# Side-chain changes in a minibinder against a Balneolales DNA-binding protein

The target, a DNA-binding protein from Balneolales or possibly one domain of it: MKRSIYVETTIFSYLTGKPSANLINAARQQTTNLWWEKRRKDFRLFVALPVIDEASNGDPDAAAKRLAVIRKIPVIGLTPQASVLASFLIKETPFPVNAEVDALHIAIACVNQFDFILTWNFKHIANAEIRSKLEILVESQGYRLPVICTPEEFVY

The starting design, a minibinder of 66 residues: MKKKEEKEKREELEEILYEIKIRIIKQFAEIEKNASDEDKEILDEIFEDFFKIMIRMKNRLQKEDQ

Computed backbone of the complex, before any changes:
């Protein structure tokens, strides 16, 4: 059975954004497109309502392009268990500010037992400084933290 | 009081637009399952144009709530 990936919002931003003059952003765009074209079929992909909500923000033209890609991916529902875990993570994890939606992404992926979280969100989700604490907290609630990774880890 | 009624009606409109957004996303996914590659391209164009308009309305409603 193919392994599963929760695809977090930033992936779609890089897939559909206009070419960037910023070298870091351009490299992420290129890598994300390579993963989408060459590797995505090796996995079962999922999104949830928070991804759709975040992708709907900002410039209408850009948002519509993100949603056009997202609609091709199965949408999983929000469960009470995910809401409870997200609230616990917000309370107990030393996130930088404004982590509520990102904690919800993590919680949804844990509760649904995905193998991976695919993201470029280094501030909250792929944050090396809090990863060990996050793993301990998730396990204390009876879940396992999915492997958090970027497209680079699948294409190179 | 009128300000409170206007806020409640705006919130109701936002909820309705949100429900429409989710329903249309799901229905486009179902239609695409059986679509030809040519039809998928047309569906992509329809989806993008429709949602650009919907998101413009959402942004306007949220801006007035501030």
């Amino acid at each position: 059975m193919k392994r599963s990936i929760y695809v977090e919002t930033t992936i779609f931003s890089y897939l559909t954004g206009k070419p960037s003059a910023n070298l870091i952003n351009a490299a992420r765009q290129q890598t994300t497109n390579l993963w989408w074209e060459k590797r995505r079929k090796d996995f079962r992909l999922f999104v949830a309502l928070p991804v759709i909500d975040e992708a709907s923000n900002g410039d209408p033209d850009a948002a519509a392009k993100r949603l056009a890609v997202i609609r091709k991916i199965p949408v999983i529902g929000l469960t009470p268990q995910a809401s409870v875990l997200a609230s616990f993570l917000i309370k107990e994890t030393p996130f930088p500010v404004n982590a509520e939606v990102d904690a919800l992404h993590i919680a949804i992926a844990c509760v649904n037992q995905f193998d991976f979280i695919l993201t470029w969100n280094f501030k909250h989700i792929a944050n090396a400084e809090i990863r060990s604490k996050l793993e301990i907290l998730v396990e204390s609630q009876g879940y396992r933290l999915p492997v958090i990774c970027t497209p680079e880890e699948f294409v190179y | 009081m009128k300000k409170k009624e206007e806020k409640e009606k705006r919130e109701e409109l936002e909820e309705i637009l949100y429900e429409i957004k989710i329903r249309i996303i799901k229905q486009f996914a179902e239609i695409e399952k059986n679509a030809s590659d040519e039809d998928k391209e047309i569906l992509d164009e329809i989806f993008e144009d429709f949602f650009k308009i919907m998101i413009r309305m959402k942004n306007r409603l949220q801006k007035e709530d501030q």

The site is a mostly helical stretch of the target, from Leu49 to Val75. It offers hydrophobic side chains (Leu49, Ile52, Leu67, Ile70), small residues (Ser56, Pro60, Ala63, Ala64, Ala68), acids (Asp53, Asp61) and bases (Arg71, Lys72).

All structures and outcomes here are computed, not measured. Each step mutates the template, meaning the best design so far.

## 1. I55V

When I55V is applied, contact with the target should weaken. The mutation removes a methylene group from a side chain in the binder's second helix. Neither the starting design nor the variant can be placed reliably on the target, so contacts cannot explain the loss.

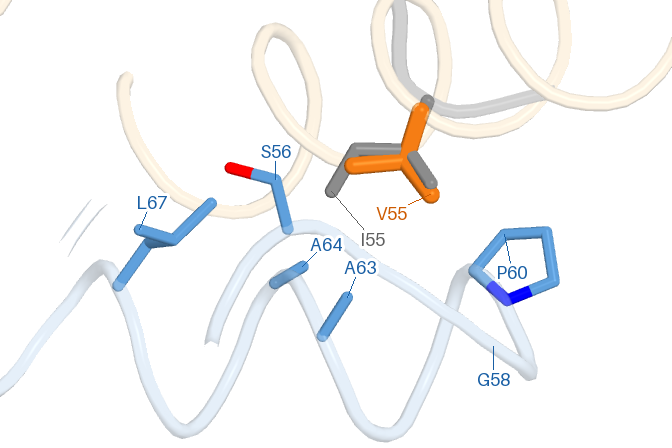
I55V near target Ser56, Pro60 and Ala63, with the old side chain gray, the new one orange and target residues blue. Throughout, dashed lines are the polar contacts of just the one model drawn; the text counts only contacts that most of the models share.

## 2. Y18L

In this model, Y18L appears to leave the binder worse at binding the target. In the first helix, an aromatic ring and its hydroxyl give way to a smaller, aliphatic group. The binding geometry remains uncertain, as does the cause, and the template is unchanged.

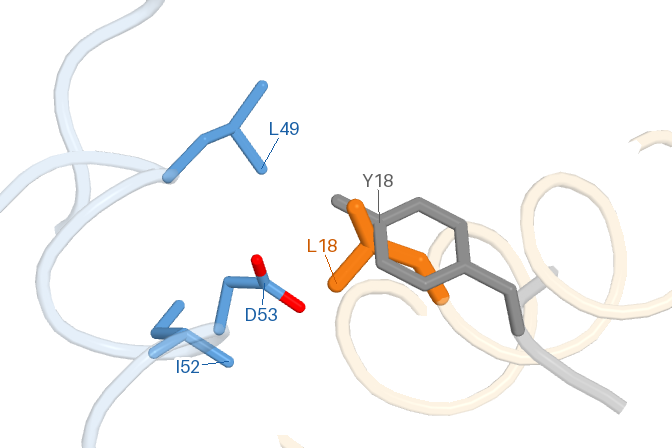
Y18L beside target Leu49, Ile52 and Asp53.

## 3. F51L

Predicted engagement of the target wanes with F51L. This second-helix position stays hydrophobic but loses its ring. Again there is no trustworthy interface to interpret, and the mutation is dropped.

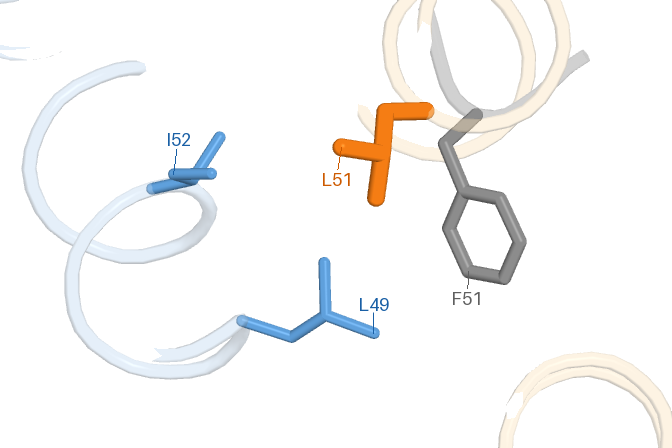
F51L near target Leu49 and Ile52, with the old binder laid onto the new pose.

## 4. R56Y

If the binder undergoes R56Y, the complex is expected to form less readily. A flexible, positive side chain in the second helix becomes a neutral aromatic one. With neither version docked convincingly, the reason stays open, and the starting design remains the template.

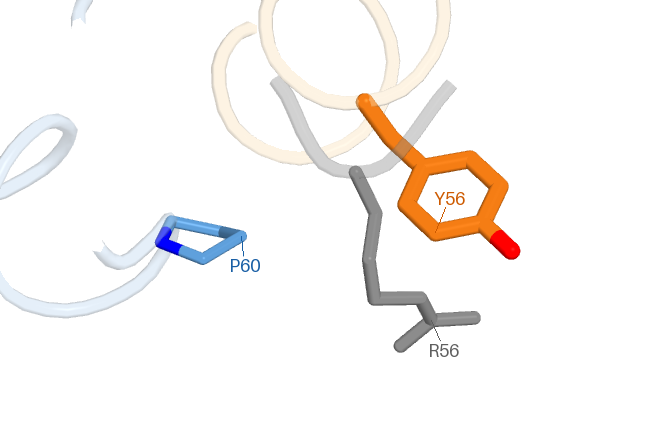
R56Y beside target Pro60.

## 5. I25F

The computed verdict on I25F is that it stabilizes binding. For the first time the binder takes a well-defined position, with Phe25 of its first helix resting against target Ile52, Leu67, Ile70 and Arg71. The broad ring plausibly covers this hydrophobic patch better than the shorter, branched isoleucine. This variant becomes the template.

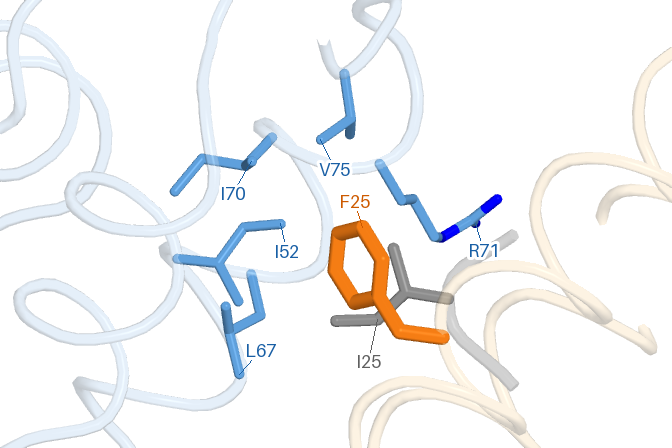
I25F among target Ile52, Leu67, Ile70 and Arg71.

## 6. F25L

F25L likely makes the design a far looser binder than the template. Without the ring that meets the patch around target Ile52 and Ile70, the placement becomes uncertain again. Leucine and isoleucine are both nonpolar, so hydrophobicity alone seems insufficient here. The binder keeps Phe25.

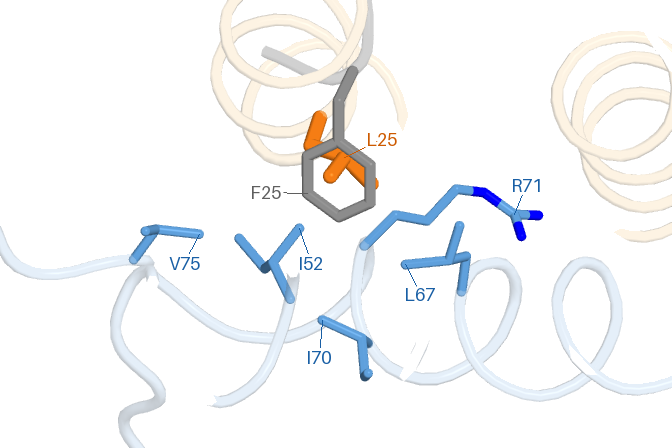
F25L among target Ile52, Leu67, Ile70 and Arg71.

## 7. F25D, A29E and I55F

When F25D, A29E and I55F are applied, contact with the target should weaken greatly. In the template, Phe25 covers the hydrophobic patch, Ala29 grazes target Arg71, and Ile55 lies against target Pro60 and Ala63. The variant has no dependable placement and is discarded. Burying an aspartate in that patch would be costly, but the three effects cannot be separated.

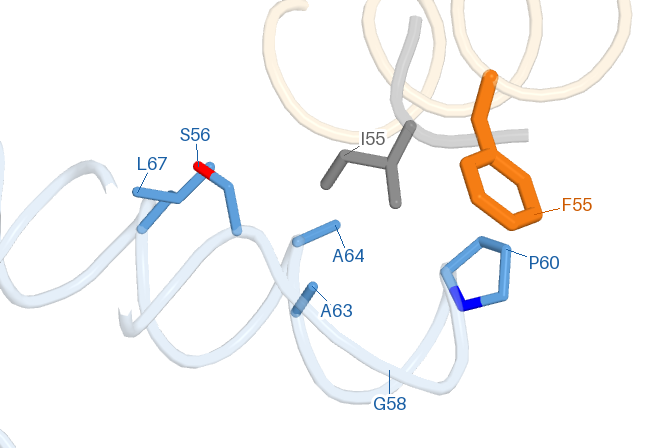
I55F near target Pro60 and Ala63, with the variant laid onto the template's pose.

## 8. I22V, A29L and F47L

In this model, I22V, A29L and F47L appear to leave the binder much worse at binding. Beforehand, binder Ile22 touches target Leu49, Ala29 sits at the rim, and Phe47, in the second helix, lies across target Leu67, Ala68 and Arg71. Afterward, no clear interface remains. Shrinking two contacting side chains may contribute, though no mutation is isolated. The template stands.

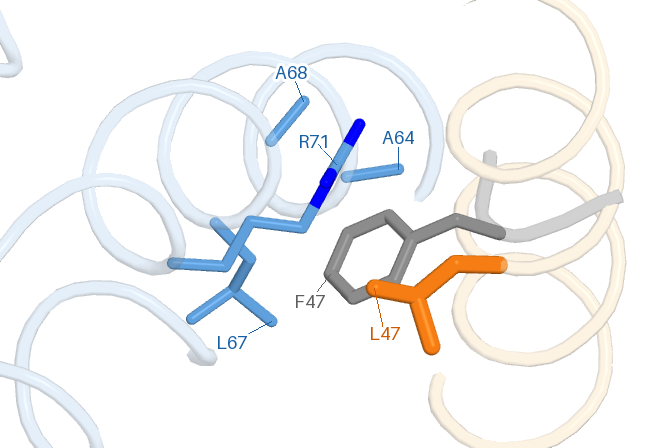
F47L near target Leu67, Ala68 and Arg71, with the variant laid onto the template's pose.

## 9. E32K

Modelled engagement of the target wanes sharply with E32K. Glu32, in the binder's first helix, forms a salt bridge with target Arg71, whereas the variant finds no reliable position. Lysine would bring a positive charge toward target Arg71 and Lys72, probably turning attraction into repulsion. The glutamate stays.

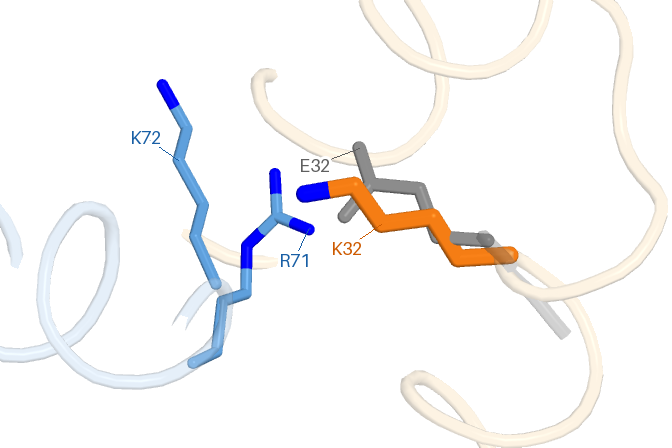
E32K near target Arg71 and Lys72, with the variant laid onto the template's pose.

## 10. F51M

If the binder undergoes F51M, the complex is predicted to form far more readily. Binder Phe51 touches target Leu67, while Met51 reaches target Ala64 as well. Elsewhere, binder Glu32 and Asp44 gain salt bridges to target Lys72, although binder Glu48 comes close to the like-charged target Asp61.

A slender, flexible methionine may let the helices settle together better than a rigid ring does. Size alone may not be the reason, since branched leucine does worse than phenylalanine in step 3, albeit on a binder lacking Phe25. F51M joins the template.

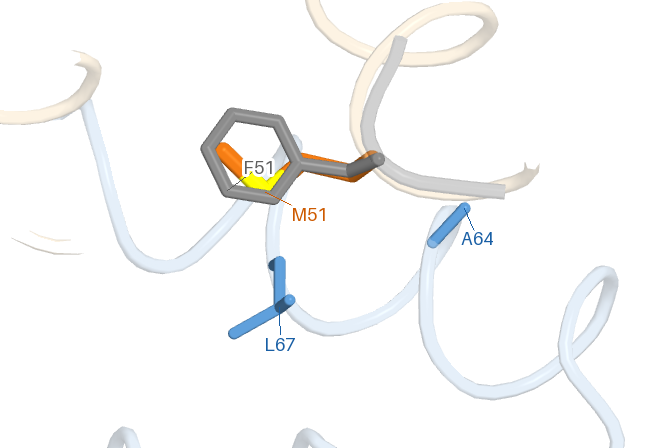
F51M beside target Ala64 and Leu67.

## 11. E15G, K21I and I46T

The computed verdict on E15G, K21I and I46T is that together they destabilize binding. Lys21, in the binder's first helix, makes a salt bridge to target Asp53 and a hydrogen bond to target Ser56, and isoleucine makes neither. Binder Tyr18 also loses its hydrogen bond to Asp53, while binder Ile22 and Lys58 gain contacts with target Ile52 and Asn57, respectively.

Binder positions 15 and 46 have no consistent target contact, but glycine and threonine favor helices less and may weaken the fold. The cause cannot be assigned, and the set is rejected.

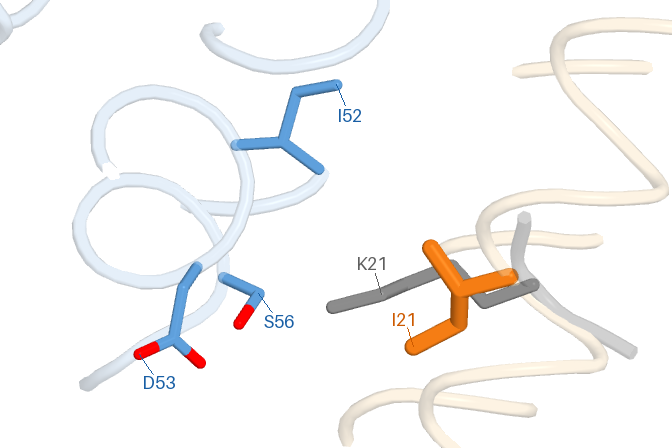
K21I near target Ile52, Asp53 and Ser56.

## 12. F47Q

F47Q likely makes the design a much looser binder than the template. Binder Phe47 covers target Leu67, Ala68 and Arg71, and with glutamine the complex is no longer well defined. A polar amide is presumably a poor substitute for a ring on this largely nonpolar surface. This also makes F47L a reasonable suspect in step 8. Phe47 is retained.

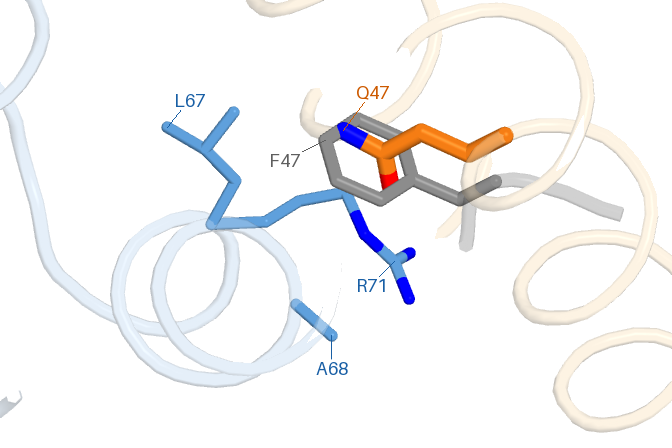
F47Q beside target Leu67, Ala68 and Arg71.

## 13. E14N, Y18L and K21I

When E14N, Y18L and K21I are applied, contact with the target should strengthen. In the binder's first helix, Leu18 gives up tyrosine's hydrogen bond to target Asp53 but still touches it, and adds contact with target Leu49 and Ile52. Binder Asn14 now hydrogen-bonds to Asp53, where Glu14 had no lasting contact. Binder Ile21 loses lysine's polar bonds and only brushes target Ile52 and Ser56.

Nearby contacts shift too: binder Ile22 reaches target Ile52, while binder Phe25 leaves target Leu67. The gain may come from adding nonpolar contact while keeping a partner for Asp53, but no single mutation can take the credit. Y18L and K21I both appear in earlier losses, so context seems to matter. All three enter the template.

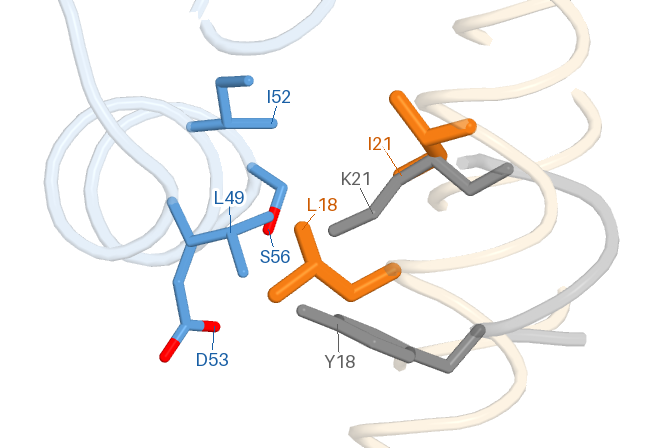
Y18L and K21I near target Leu49, Ile52, Asp53 and Ser56.

## 14. I22T

In this model, I22T appears to leave the binder about as good at binding as before. Binder Ile22 leans on target Leu49 and Ile52, which the smaller, more polar threonine only skims. Perhaps binder Leu18 already covers them well enough. The template keeps Ile22.

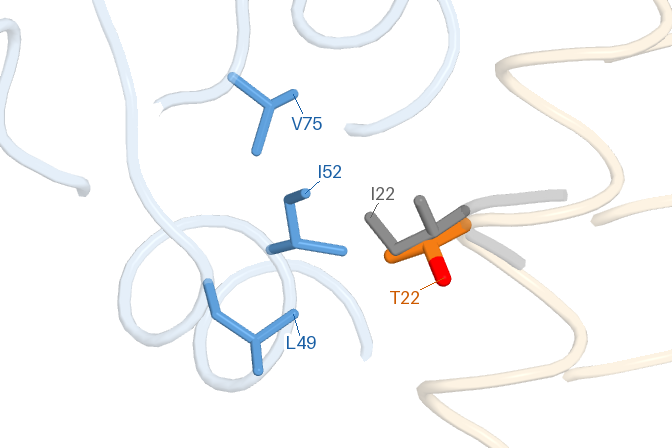
I22T beside target Leu49, Ile52 and Val75.

## 15. Q27L, A29N and I55V

Predicted engagement of the target persists almost unchanged with Q27L, A29N and I55V. Binder position 27 has no regular target contact either way. Binder Asn29 adds hydrogen bonding to target Arg71, and binder Val55 keeps isoleucine's contacts with target Ser56, Pro60 and Ala63. Target Asp53 loses its bond to binder Asn14 but gains a salt bridge with binder Lys58. The effects may be small or may cancel, and none of the mutations is kept.

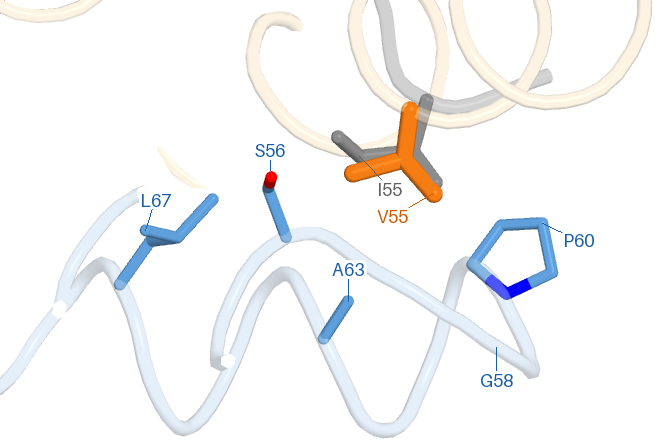
I55V near target Ser56, Pro60 and Ala63.

## 16. F25M

If the binder undergoes F25M, the complex is expected to form less readily. Methionine retains the contacts with target Ile52, Ile70 and Arg71 and even adds Leu67. However, other first-helix contacts disappear: binder Asn14, Ile22 and Phe28 part from target Asp53, Leu49 and Arg71, respectively. The flat ring may seat the whole helix better, so touching more residues need not mean a better fit. Phe25 stays.

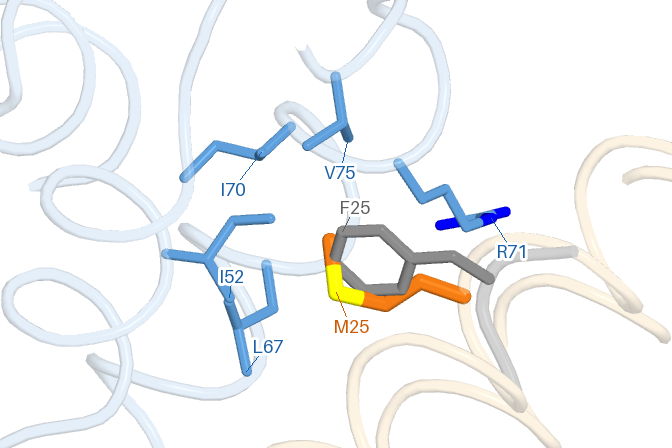
F25M among target Ile52, Leu67, Ile70 and Arg71.

## 17. A29N

The computed verdict on A29N is roughly neutral for binding. Binder Ala29 has no persistent target contact in this template, while asparagine hydrogen-bonds to target Arg71, including its backbone. Such bonds at the rim may merely replace bonds to water. The template is unchanged.

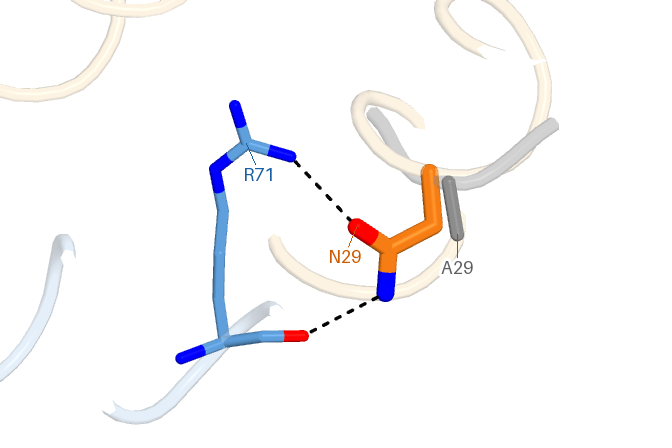
A29N beside target Arg71.

## The final design

The best design is the template from step 13: MKKKEEKEKREELNEILLEIIIRIFKQFAEIEKNASDEDKEILDEIFEDFMKIMIRMKNRLQKEDQ

It carries E14N, Y18L, K21I, I25F and F51M. It is predicted to bind far better than the starting design, with a confidently modelled interface.

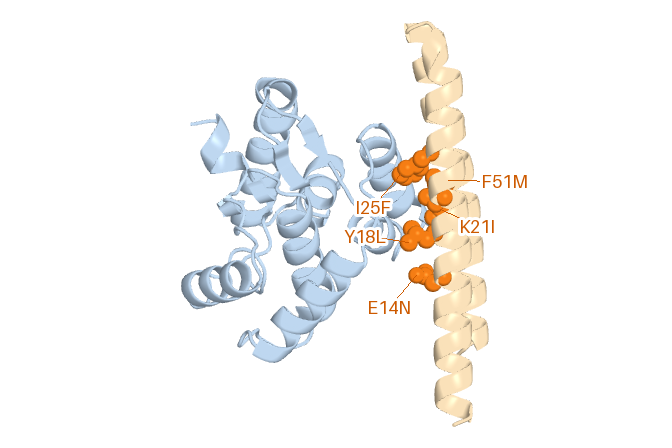
The final complex, with the target pale blue, the binder pale orange and side chains that differ from the start as orange spheres.

## What this target wants from a binder

The predictions favor a hydrophobic center of a particular shape: phenylalanine at binder position 25 against target Ile52, Ile70 and Arg71, phenylalanine at 47 against target Leu67, Ala68 and Arg71, and flexible methionine at 51 against target Ala64 and Leu67.

They also favor acids facing target Arg71 and Lys72, supplied by binder Glu32 and Asp44, though only Glu32 is tested by mutation. Near target Leu49, Ile52 and Asp53, they favor the binder's hydrogen-bonding Asn14 with nonpolar Leu18 and Ile21, taken as a set. An aliphatic side chain at binder position 55 covers target Pro60 and Ala63, while positions 22 and 29 tolerate threonine and asparagine, respectively.

The changes to avoid, on these predictions, are removing the ring at binder position 25, putting a polar group at 47 and placing a positive charge at 32.